Side-chain changes in an antibody Fv against ribosomal protein uL23

The starting design was an antibody Fv that sat against the large ribosomal subunit protein uL23 from Desulfurococcaceae, or possibly one domain of it. Every structure and binding change described here is a computational prediction, not an observation. Numbering is sequential along each chain.

Target: MVLRAHTSEKATKLMDEENTISVIVDRRATKHDIKRFFEETFKVKVVKIRVLITSRGEKKAYIKLAPGYNARELATKLGIV

Starting design: VH: EVQLLESGPGLVKPSQTLSLTCTVSGGSILNDDYYWSWIRQHPGKGLEWIGYIYNPGIKNYNPSLKSRVAMSVDTSKNQFSLTLSSVTAADTAVYYCARGDLDTKGFDIWGQGTLVTVSS VL: DIQMTQSPSSLSASVGDRVTIACRASQSISSYLNWYQQKPGKAPKLLIYAASSLQSGVPSRFSGSGSGTDFTLTISSVRPEDFATYFCQQQYMEPSTFGQGTKVDIK

Folding the sequences together gives this model.
Amino acid sequence: MVLRAHTSEKATKLMDEENTISVIVDRRATKHDIKRFFEETFKVKVVKIRVLITSRGEKKAYIKLAPGYNARELATKLGIV
Amino acid sequence: EVQLLESGPGLVKPSQTLSLTCTVSGGSILNDDYYWSWIRQHPGKGLEWIGYIYNPGIKNYNPSLKSRVAMSVDTSKNQFSLTLSSVTAADTAVYYCARGDLDTKGFDIWGQGTLVTVSS
Amino acid sequence: DIQMTQSPSSLSASVGDRVTIACRASQSISSYLNWYQQKPGKAPKLLIYAASSLQSGVPSRFSGSGSGTDFTLTISSVRPEDFATYFCQQQYMEPSTFGQGTKVDIK
């Protein structure tokens, strides 16, 4: 499901300012698959997922957590920060 | 301009169910940038978060109230509602509905509040 | 649950004074802290979100600082309309919790 962390200045700002974690996922994964995976694996609630395909053909997902859950803390558990 | 207004009975007898409705005007309850909450303020005390609902699929309640609380959305009326069962005098409070911003802006719009008194 | 403790419980200030209000969390909440103003008989009004970000339409004399467990709301020069009770709120984890409030009286 999750192939790797995505780290950048934009990803860090999203995490701190919009409660959003950035990850590279399997290109065949749907928003529903990603939501279910994160909610079940990390015991969080996800309110929004945006996906895009990068110029390198990778699927990047931006995963916004519900109030009461913390993107920076989740990123720490994932070894991103 | 988005406005929220609470409605419901101001007096409820012990052991009954408290029911409140929040009417949203000037904006859509389906706007996925926001979540919709109930907060109460006990007499002379601070604020207590009751729960929220986000775009009919997500509901979260304060664990201290979870067994007695239910929230729902009526999209056709642009309203969200709270029920609290088995009330006691400890549930006497001013009840606010509020809009929360998903980008961590907190509760940026509140209703005027409605006093609910639980008394025999 | 994360307990939010405000100090002082009340204070008095003259117009033009600098006022500071402290909020302490029982564990780290990073910067997930909001500040609200509440006037008698009215609903709370959001002043500050994310510890230090000023809500749109709020005067610049209000500012917030801190991270982790210790946070401060500052009013740089108190005006008569700032007579109110101020609450902090954490949104780091469920349940979201509020401080007990700080009443600011204008002399």
């Amino acid at each position: 499901m999750v192939l790797r962390a995505h780290t950048s200045e934009k990803a860090t700002k999203l995490m701190d300012e919009e409660n959003t974690i950035s990850v590279i996922v399997d290109r065949r994964a749907t928003k529903h698959d990603i939501k279910r995976f994160f909610e079940e694996t990390f015991k969080v609630k996800v309110v929004k997922i945006r996906v895009l395909i990068t110029s390198r053909g990778e699927k990047k997902a931006y995963i916004k957590l519900a109030p009461g859950y913390n993107a920076r803390e989740l990123a720490t558990k994932l070894g991103i920060v | 301009e988005v406005q929220l207004l609470e409605s419901g009975p101001g007096l409820v007898k012990p052991s009954q169910t408290l029911s409140l409705t929040c009417t949203v005007s000037g904006g859509s309850i389906l706007n996925d940038d926001y979540y919709w909450s109930w907060i109460r303020q006990h007499p002379g005390k601070g604020l207590e978060w009751i729960g929220y609902i986000y775009n009919p699929g997500i509901k979260n309640y304060n664990p201290s109230l979870k067994s007695r609380v239910a929230m729902s959305v009526d999209t056709s009326k642009n309203q969200f509602s709270l029920t609290l069962s088995s009330v006691t005098a400890a549930d006497t409070a001013v009840y606010y509905c509020a809009r929360g911003d998903l980008d961590t802006k907190g509760f940026d719009i509140w209703g005027q509040g409605t006093l609910v008194t639980v008394s025999s | 649950d994360i307990q939010m403790t405000q100090s002082p419980s009340s204070l008095s200030a003259s117009v033009g004074d600098r006022v500071t209000i402290a909020c302490r969390a029982s564990q780290s909440i990073s910067s997930y802290l909001n500040w609200y103003q509440q006037k008698p008989g009215k609903a709370p009004k959001l002043l500050i979100y994310a510890a230090s970000s000023l809500q749109s339409g709020v005067p610049s004399r209000f500012s917030g600082s801190g991270s982790g467990t210790d946070f401060t709301l500052t009013i740089s020069s108190v005006r008569p309309e700032d007579f109110a009770t101020y609450f902090c709120q954490q949104q780091y984890m469920e349940p979201s919790t509020f401080g007990q409030g700080t009443k600011v009286d204008i002399k």

Heavy-chain Tyr35, Tyr52 and Leu102 gathered around Pro67 in a target loop. Heavy-chain Tyr54, Ile58, Lys59 and Asn60 lay along target Lys45 and Val47. Salt bridges joined heavy-chain Asp32 and Asp33 to target Lys48, and heavy-chain Asp103 to target Lys64, although Asp103 also sat near the like charge of target Glu18. Light-chain Glu94 rested on target Gly68, and light-chain Tyr92 met target Asn70 and Glu73.

The first trial changed light-chain Tyr92 to Val, in CDR-L3, which was predicted to make the Fv a tighter binder. Tyrosine had lain against target Asn70 and Glu73 and hydrogen-bonded to the latter, whereas valine kept only the Asn70 contact. Light-chain Glu94 gained a backbone-to-backbone hydrogen bond with target Gly68, so the smaller residue may have let the loop settle. Val92 was carried forward.

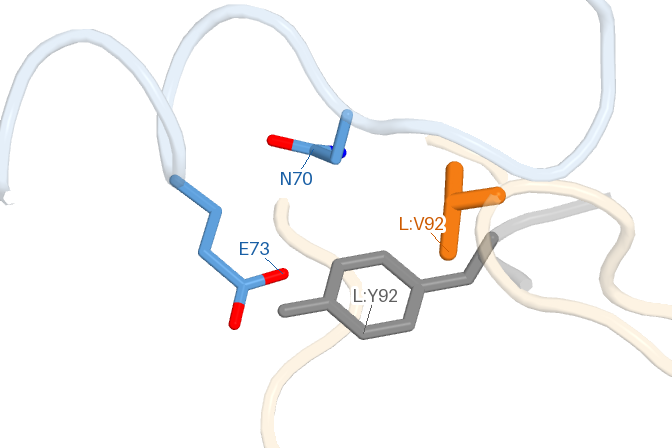
Light-chain Tyr92 to Val beside target Asn70 and Glu73, with the old side chain gray, the new one orange and target residues blue. Only one of the repeated predictions is pictured each time, with dashes for its possible hydrogen bonds; only those that persist from model to model count as bonds in the text.

Under heavy-chain Tyr35 to Arg, with light-chain Ser30 to Thr and Tyr32 to Asn, predicted affinity went down sharply. The variant could not be placed reliably on the target. In CDR-L1, Tyr32 had hydrogen-bonded to the backbone of target Met15 and Asp16, while Ser30 only grazed target Arg72. Arginine at 35 plausibly suited the nonpolar ring of target Pro67 less than tyrosine had, but no single change could be blamed.

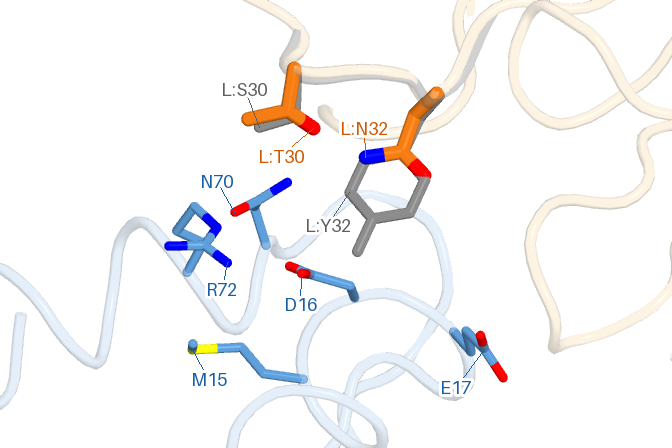
Light-chain Tyr32 to Asn and Ser30 to Thr, laid onto the earlier pose, near target Met15, Asp16 and Arg72.

For heavy-chain Tyr35 to Ala and Asp103 to Ser, with light-chain Tyr32 to Phe, the model expected binding to fall steeply. Again no dependable pose emerged. Alanine lacked the ring that had met target Pro67, serine lacked the charge that had paired with target Lys64, and phenylalanine lacked a hydroxyl to offer the target backbone. Any of these losses could have contributed.

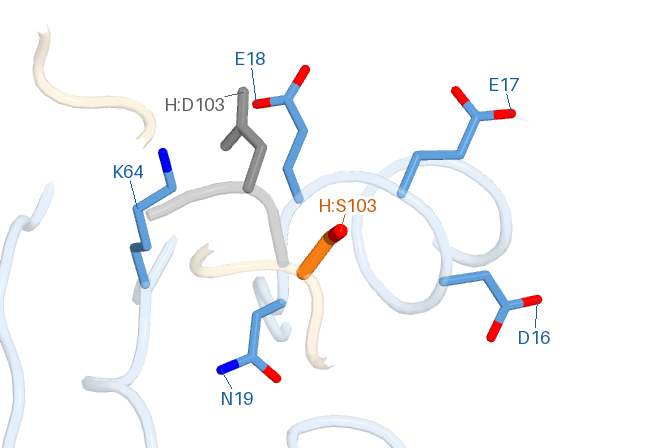
Heavy-chain Asp103 to Ser, with target Glu18 and Lys64 among its neighbours.

The next trial changed light-chain Glu94 to Gly and Ser96 to Phe, and the predicted outcome was an improvement. Glycine kept the backbone bond to target Gly68. Serine had made no lasting contact, but phenylalanine lay against target Pro67 and Gly68, where a flat ring could cover proline and exposed backbone. That plausibly outweighed the loss of the heavy-chain salt bridges to target Lys48, though the changes were tested as a pair. Both were kept.

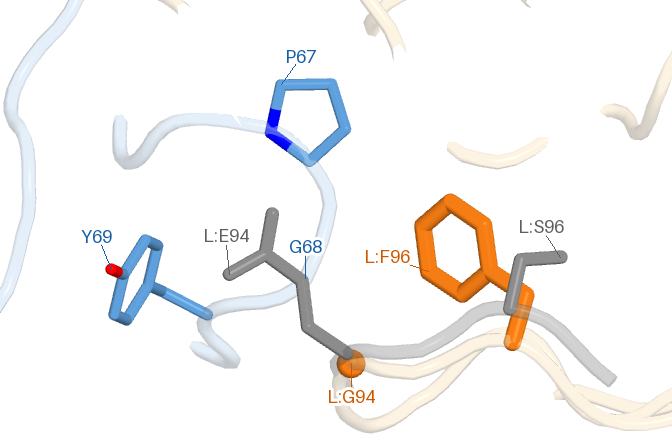
Light-chain Glu94 to Gly and Ser96 to Phe beside target Pro67, Gly68 and Tyr69.

With light-chain Val92 changed to Tyr, the Fv was predicted to bind more tightly than the best design so far. Tyrosine kept the contact with target Asn70 and regained the hydrogen bond to target Glu73, while heavy-chain Asp33 recovered its salt bridge to target Lys48. Since the opposite change had helped earlier, the preference here apparently depended on the neighbours, now light-chain Gly94 and Phe96. Tyr92 was carried forward.

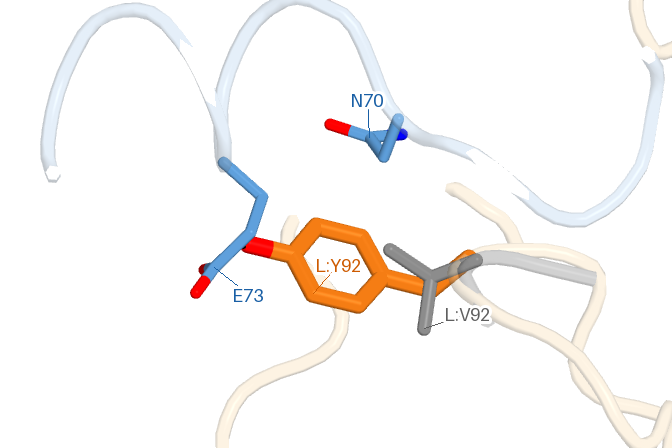
Light-chain Val92 to Tyr beside target Asn70 and Glu73.

Under heavy-chain Asp32 to Ser and Asp103 to Lys, with light-chain Gly94 to Arg, computed affinity dropped a long way. The salt bridges to target Lys48 and Lys64 disappeared, and Lys103 only brushed target Glu17 and Glu18. Arg94 kept the backbone bond to target Gly68 and added a hydrogen bond to target Tyr69. Removing acids and adding bases opposite target lysines probably cost more than that bond returned.

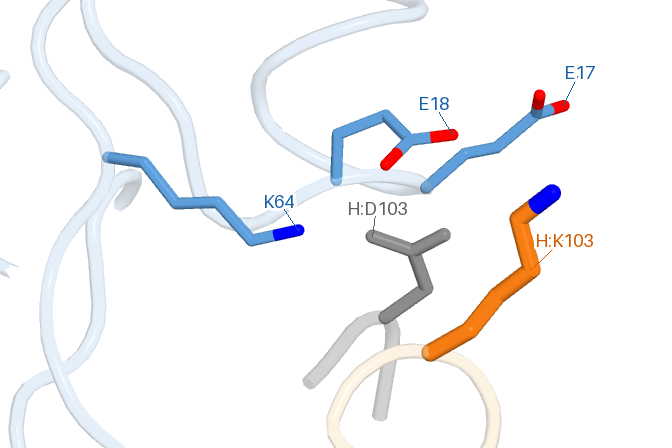
Heavy-chain Asp103 to Lys near target Glu17, Glu18 and Lys64.

For heavy-chain Asn60 to Leu and Lys105 to His, the model expected binding to hold. In CDR-H2, leucine gave up asparagine's hydrogen bond to the backbone of target Pro67 and only skimmed that loop. In CDR-H3, histidine just reached target Glu17, where lysine had lacked a steady partner. Small gains and losses elsewhere may have cancelled, and neither change was kept.

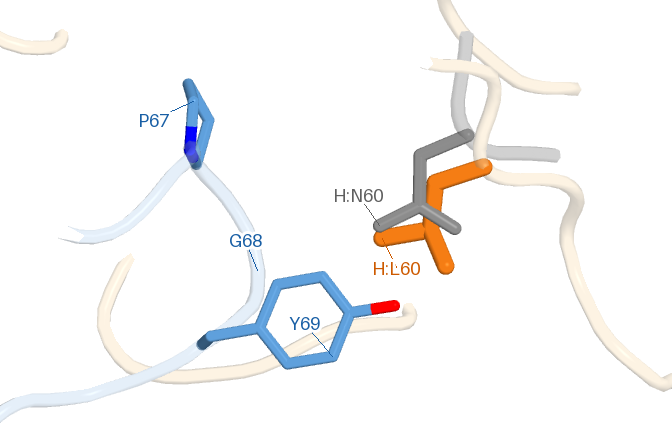
Heavy-chain Asn60 to Leu beside target Pro67, Gly68 and Tyr69.

Heavy-chain Lys105 to His was then tried alone, and the predicted outcome was a decline. Neither residue held a steady contact with the target. Nearby, heavy-chain Asp103 lost touch with target Glu18, hinting at a shift in CDR-H3, but the contacts did not clearly explain the result. Lysine stayed.

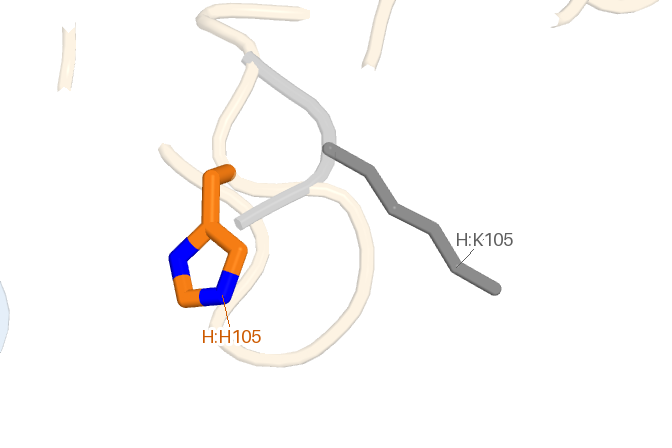
Heavy-chain Lys105 to His, with the old binder laid onto the new pose and no target residue close enough to draw.

Changing heavy-chain Thr104 to Glu was expected to make the Fv a looser binder. Threonine had only grazed target Asp16 and Asn19, while glutamate lay against Asn19 and hydrogen-bonded to it. However, heavy-chain Asp33 lost its salt bridge to target Lys48. An extra negative charge beside the acidic target stretch from Asp16 to Glu18 may have outweighed the new bond. Threonine stayed.

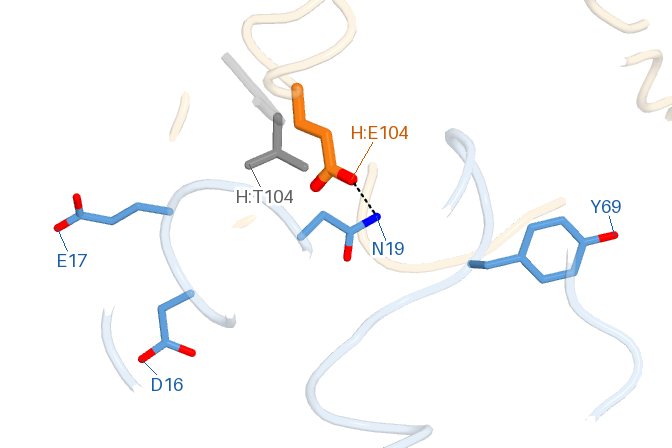
Heavy-chain Thr104 to Glu near target Asp16, Glu17 and Asn19.

Under heavy-chain Asn60 to Leu alone, predicted affinity held steady. The hydrogen bond to the backbone of target Pro67 gave way to contact with the ring of target Tyr69, and heavy-chain Asp33 lost its bridge to target Lys48. Nonpolar contact seemed a roughly even exchange for the polar bond. The best design so far was unchanged.

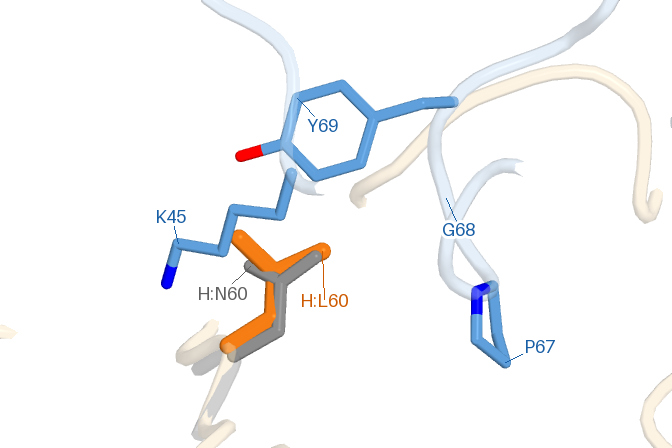
Heavy-chain Asn60 to Leu near target Lys45, Pro67, Gly68 and Tyr69.

For heavy-chain Leu102 to Tyr with light-chain Tyr92 to Arg, the model expected binding to fall sharply. It found no trustworthy pose. Leucine had fitted against target Lys64 and Pro67, where a larger, rigid ring may have lacked room. Arginine might in principle have paired with target Glu73, but it removed the ring that had rested on target Asn70. The two effects could not be separated.

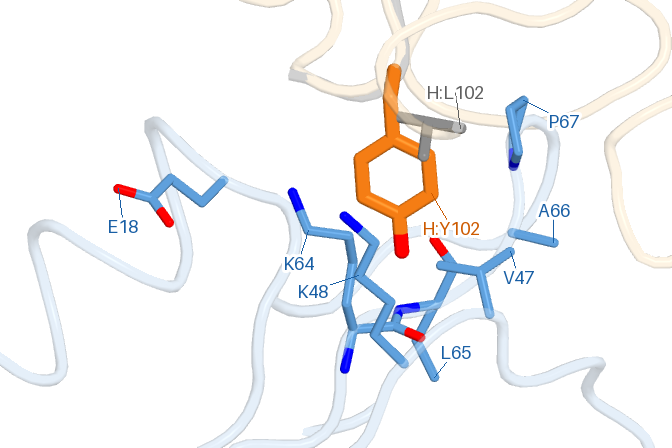
Heavy-chain Leu102 to Tyr, laid onto the earlier pose, near target Val47, Lys64 and Pro67.

The next trial changed heavy-chain Gly106 to Ala, light-chain Tyr32 to Ser and light-chain Met93 to Asn, and the computed outcome was a decline. Position 106 had no lasting target contact either way. Asn93 replaced methionine's contact with target Glu73 by hydrogen bonds to Glu73 and the backbone of target Asn70. Ser32 lost tyrosine's hold on target Asp16 and Asn70, presumably being too short, which may have outweighed those bonds. None was kept.

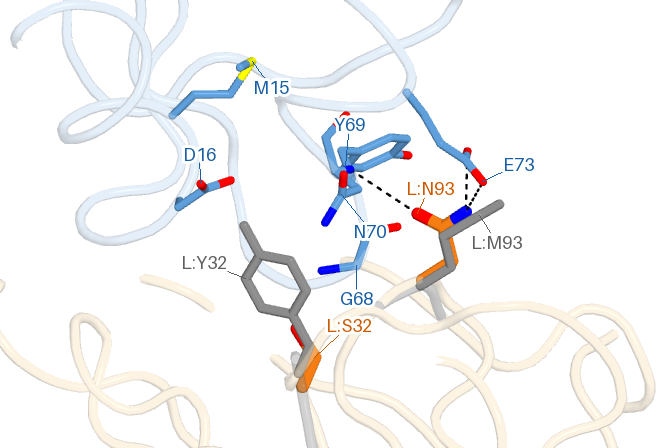
Light-chain Met93 to Asn and Tyr32 to Ser near target Asp16, Asn70 and Glu73.

Changing heavy-chain Asp32 to Glu, in CDR-H1, made predicted binding neither tighter nor looser. The longer acid failed to hold the salt bridge to target Lys48, and heavy-chain Asp33 lost its bridge too. The even result suggested that these pairs contributed little, as is common for salt bridges exposed to water. Aspartate stayed.

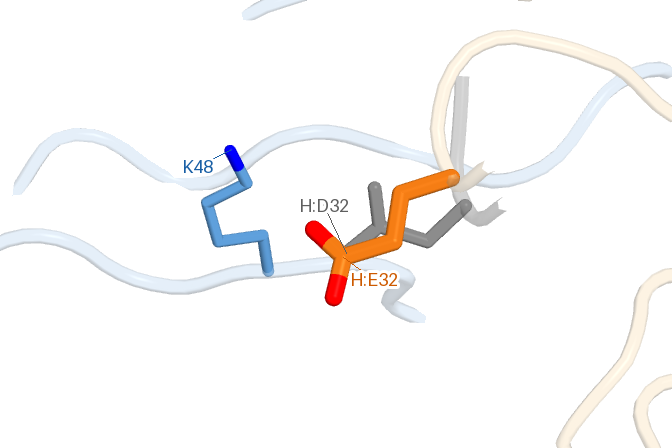
Heavy-chain Asp32 to Glu near target Lys48.

Under heavy-chain Tyr52 to Asn and Asp103 to Lys, predicted affinity went down steeply. The variant had no reliable placement. Tyr52 had both covered target Pro67 and hydrogen-bonded to its backbone, a double role that a short amide would struggle to fill. Lysine at 103 put a like charge where aspartate had paired with target Lys64. Either change could have been responsible.

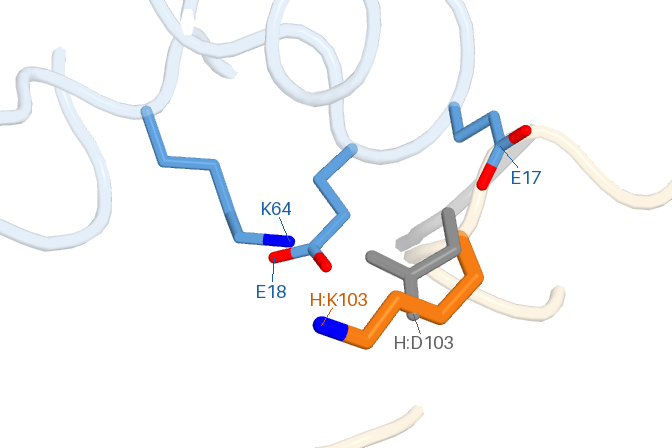
Heavy-chain Asp103 to Lys, laid onto the earlier pose, near target Glu17, Glu18 and Lys64.

For heavy-chain Ile58 to Leu and Asn60 to Leu, with light-chain Met93 to Leu, the model expected binding to rise. Contact at 58 moved from target Val47 to Lys45, whose long hydrocarbon stem can suit a leucine, and heavy-chain Lys59 lost its backbone bond to Lys45. Leu60 only skimmed the target's Pro67 loop, and Leu93 lay against target Glu73 as methionine had. Since Leu60 alone had been neutral, the gain probably involved the other changes or their combination. All three were carried forward.

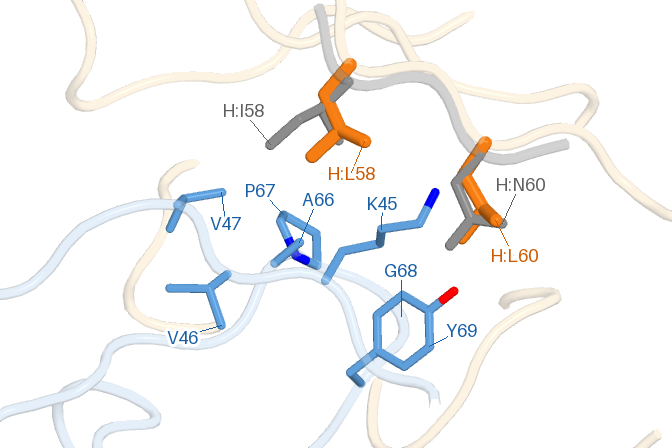
Heavy-chain Ile58 to Leu and Asn60 to Leu near target Lys45, Val47, Pro67 and Tyr69.

Heavy-chain Asp103 was then changed to His, and the predicted outcome was a decline. Histidine replaced the like-charge encounter with target Glu18 by a hydrogen bond, but gave up the salt bridge to target Lys64. The heavy-chain bridges to target Lys48 also went. This isolated change suggested that pairing with Lys64 was worth the nearby repulsion, consistent with the variants carrying serine or lysine here. Aspartate stayed.

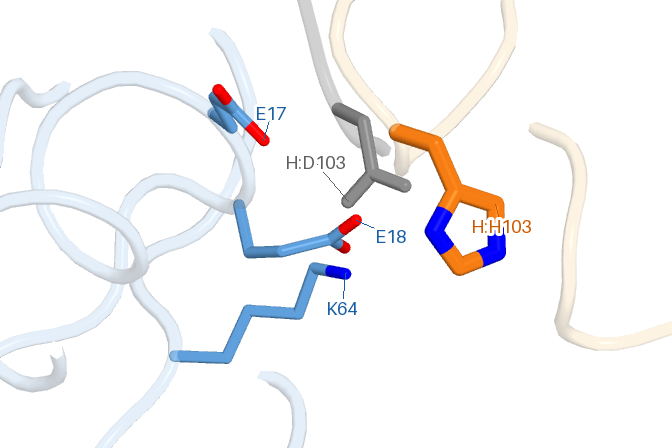
Heavy-chain Asp103 to His near target Glu17, Glu18 and Lys64.

Changing heavy-chain Leu30 to Ser and Leu58 to Phe, with light-chain Phe96 to Ser, was predicted to make the Fv a looser binder. Position 30 had no steady target contact in either form, and Phe58 reached target Tyr69 as well as Lys45. Ser96 lost the ring's contact with target Pro67 and Gly68, and the heavy-chain bridges to target Lys48 disappeared. Losing Phe96 was a plausible cause, though it was not tested alone. None was kept.

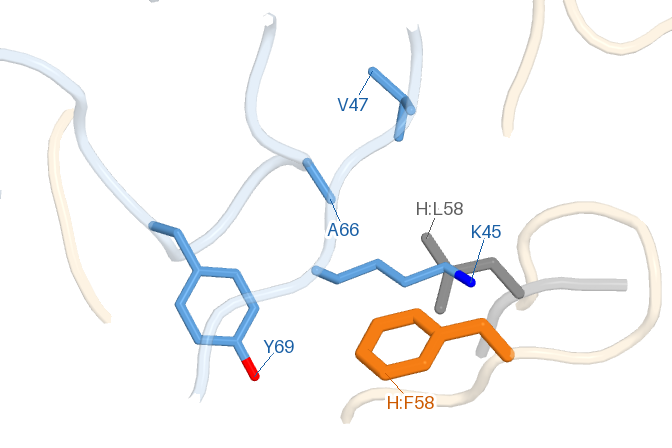
Heavy-chain Leu58 to Phe near target Lys45, Val47 and Tyr69.

The best design overall came from the trial that introduced three leucines. It differed from the start by heavy-chain Leu58 and Leu60 and light-chain Leu93, Gly94 and Phe96. It was predicted to bind far better than the starting design, with a confidently modelled interface.

Final design: VH: EVQLLESGPGLVKPSQTLSLTCTVSGGSILNDDYYWSWIRQHPGKGLEWIGYIYNPGLKLYNPSLKSRVAMSVDTSKNQFSLTLSSVTAADTAVYYCARGDLDTKGFDIWGQGTLVTVSS VL: DIQMTQSPSSLSASVGDRVTIACRASQSISSYLNWYQQKPGKAPKLLIYAASSLQSGVPSRFSGSGSGTDFTLTISSVRPEDFATYFCQQQYLGPFTFGQGTKVDIK

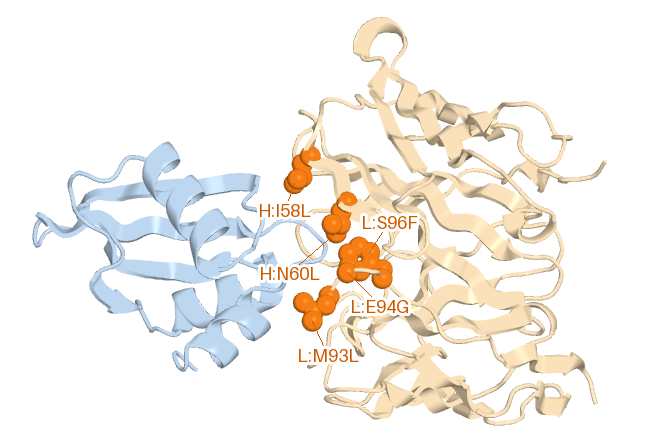
The whole final complex, with the target pale blue, the binder pale orange and side chains that differ from the start as orange spheres.

The predictions favored a binder centred on target Pro67 and Gly68, covered by aromatic rings at heavy-chain 35 and 52 and light-chain 96, with leucine at heavy-chain 102 and a backbone bond from light-chain Gly94. On the flanks they favored heavy-chain Tyr54 and Leu58 against target Val47 and Lys45, and light-chain Tyr32 against target Asp16 and Asn70. Light-chain Leu93 and Tyr92 covered target Glu73 and Asn70, although tyrosine was preferred at 92 only once Gly94 and Phe96 were present. Much of this evidence came from grouped changes.

Among the charges, the predictions most clearly favored aspartate at heavy-chain 103, facing target Lys64, while the bridges to target Lys48 seemed more dispensable. They disfavored glutamate at heavy-chain 104, histidine alone at heavy-chain 105, and combinations that removed the rings around target Pro67 or shortened light-chain Tyr32. A new hydrogen bond was often too little to raise predicted affinity when it came at the expense of an aromatic contact or the pairing with target Lys64.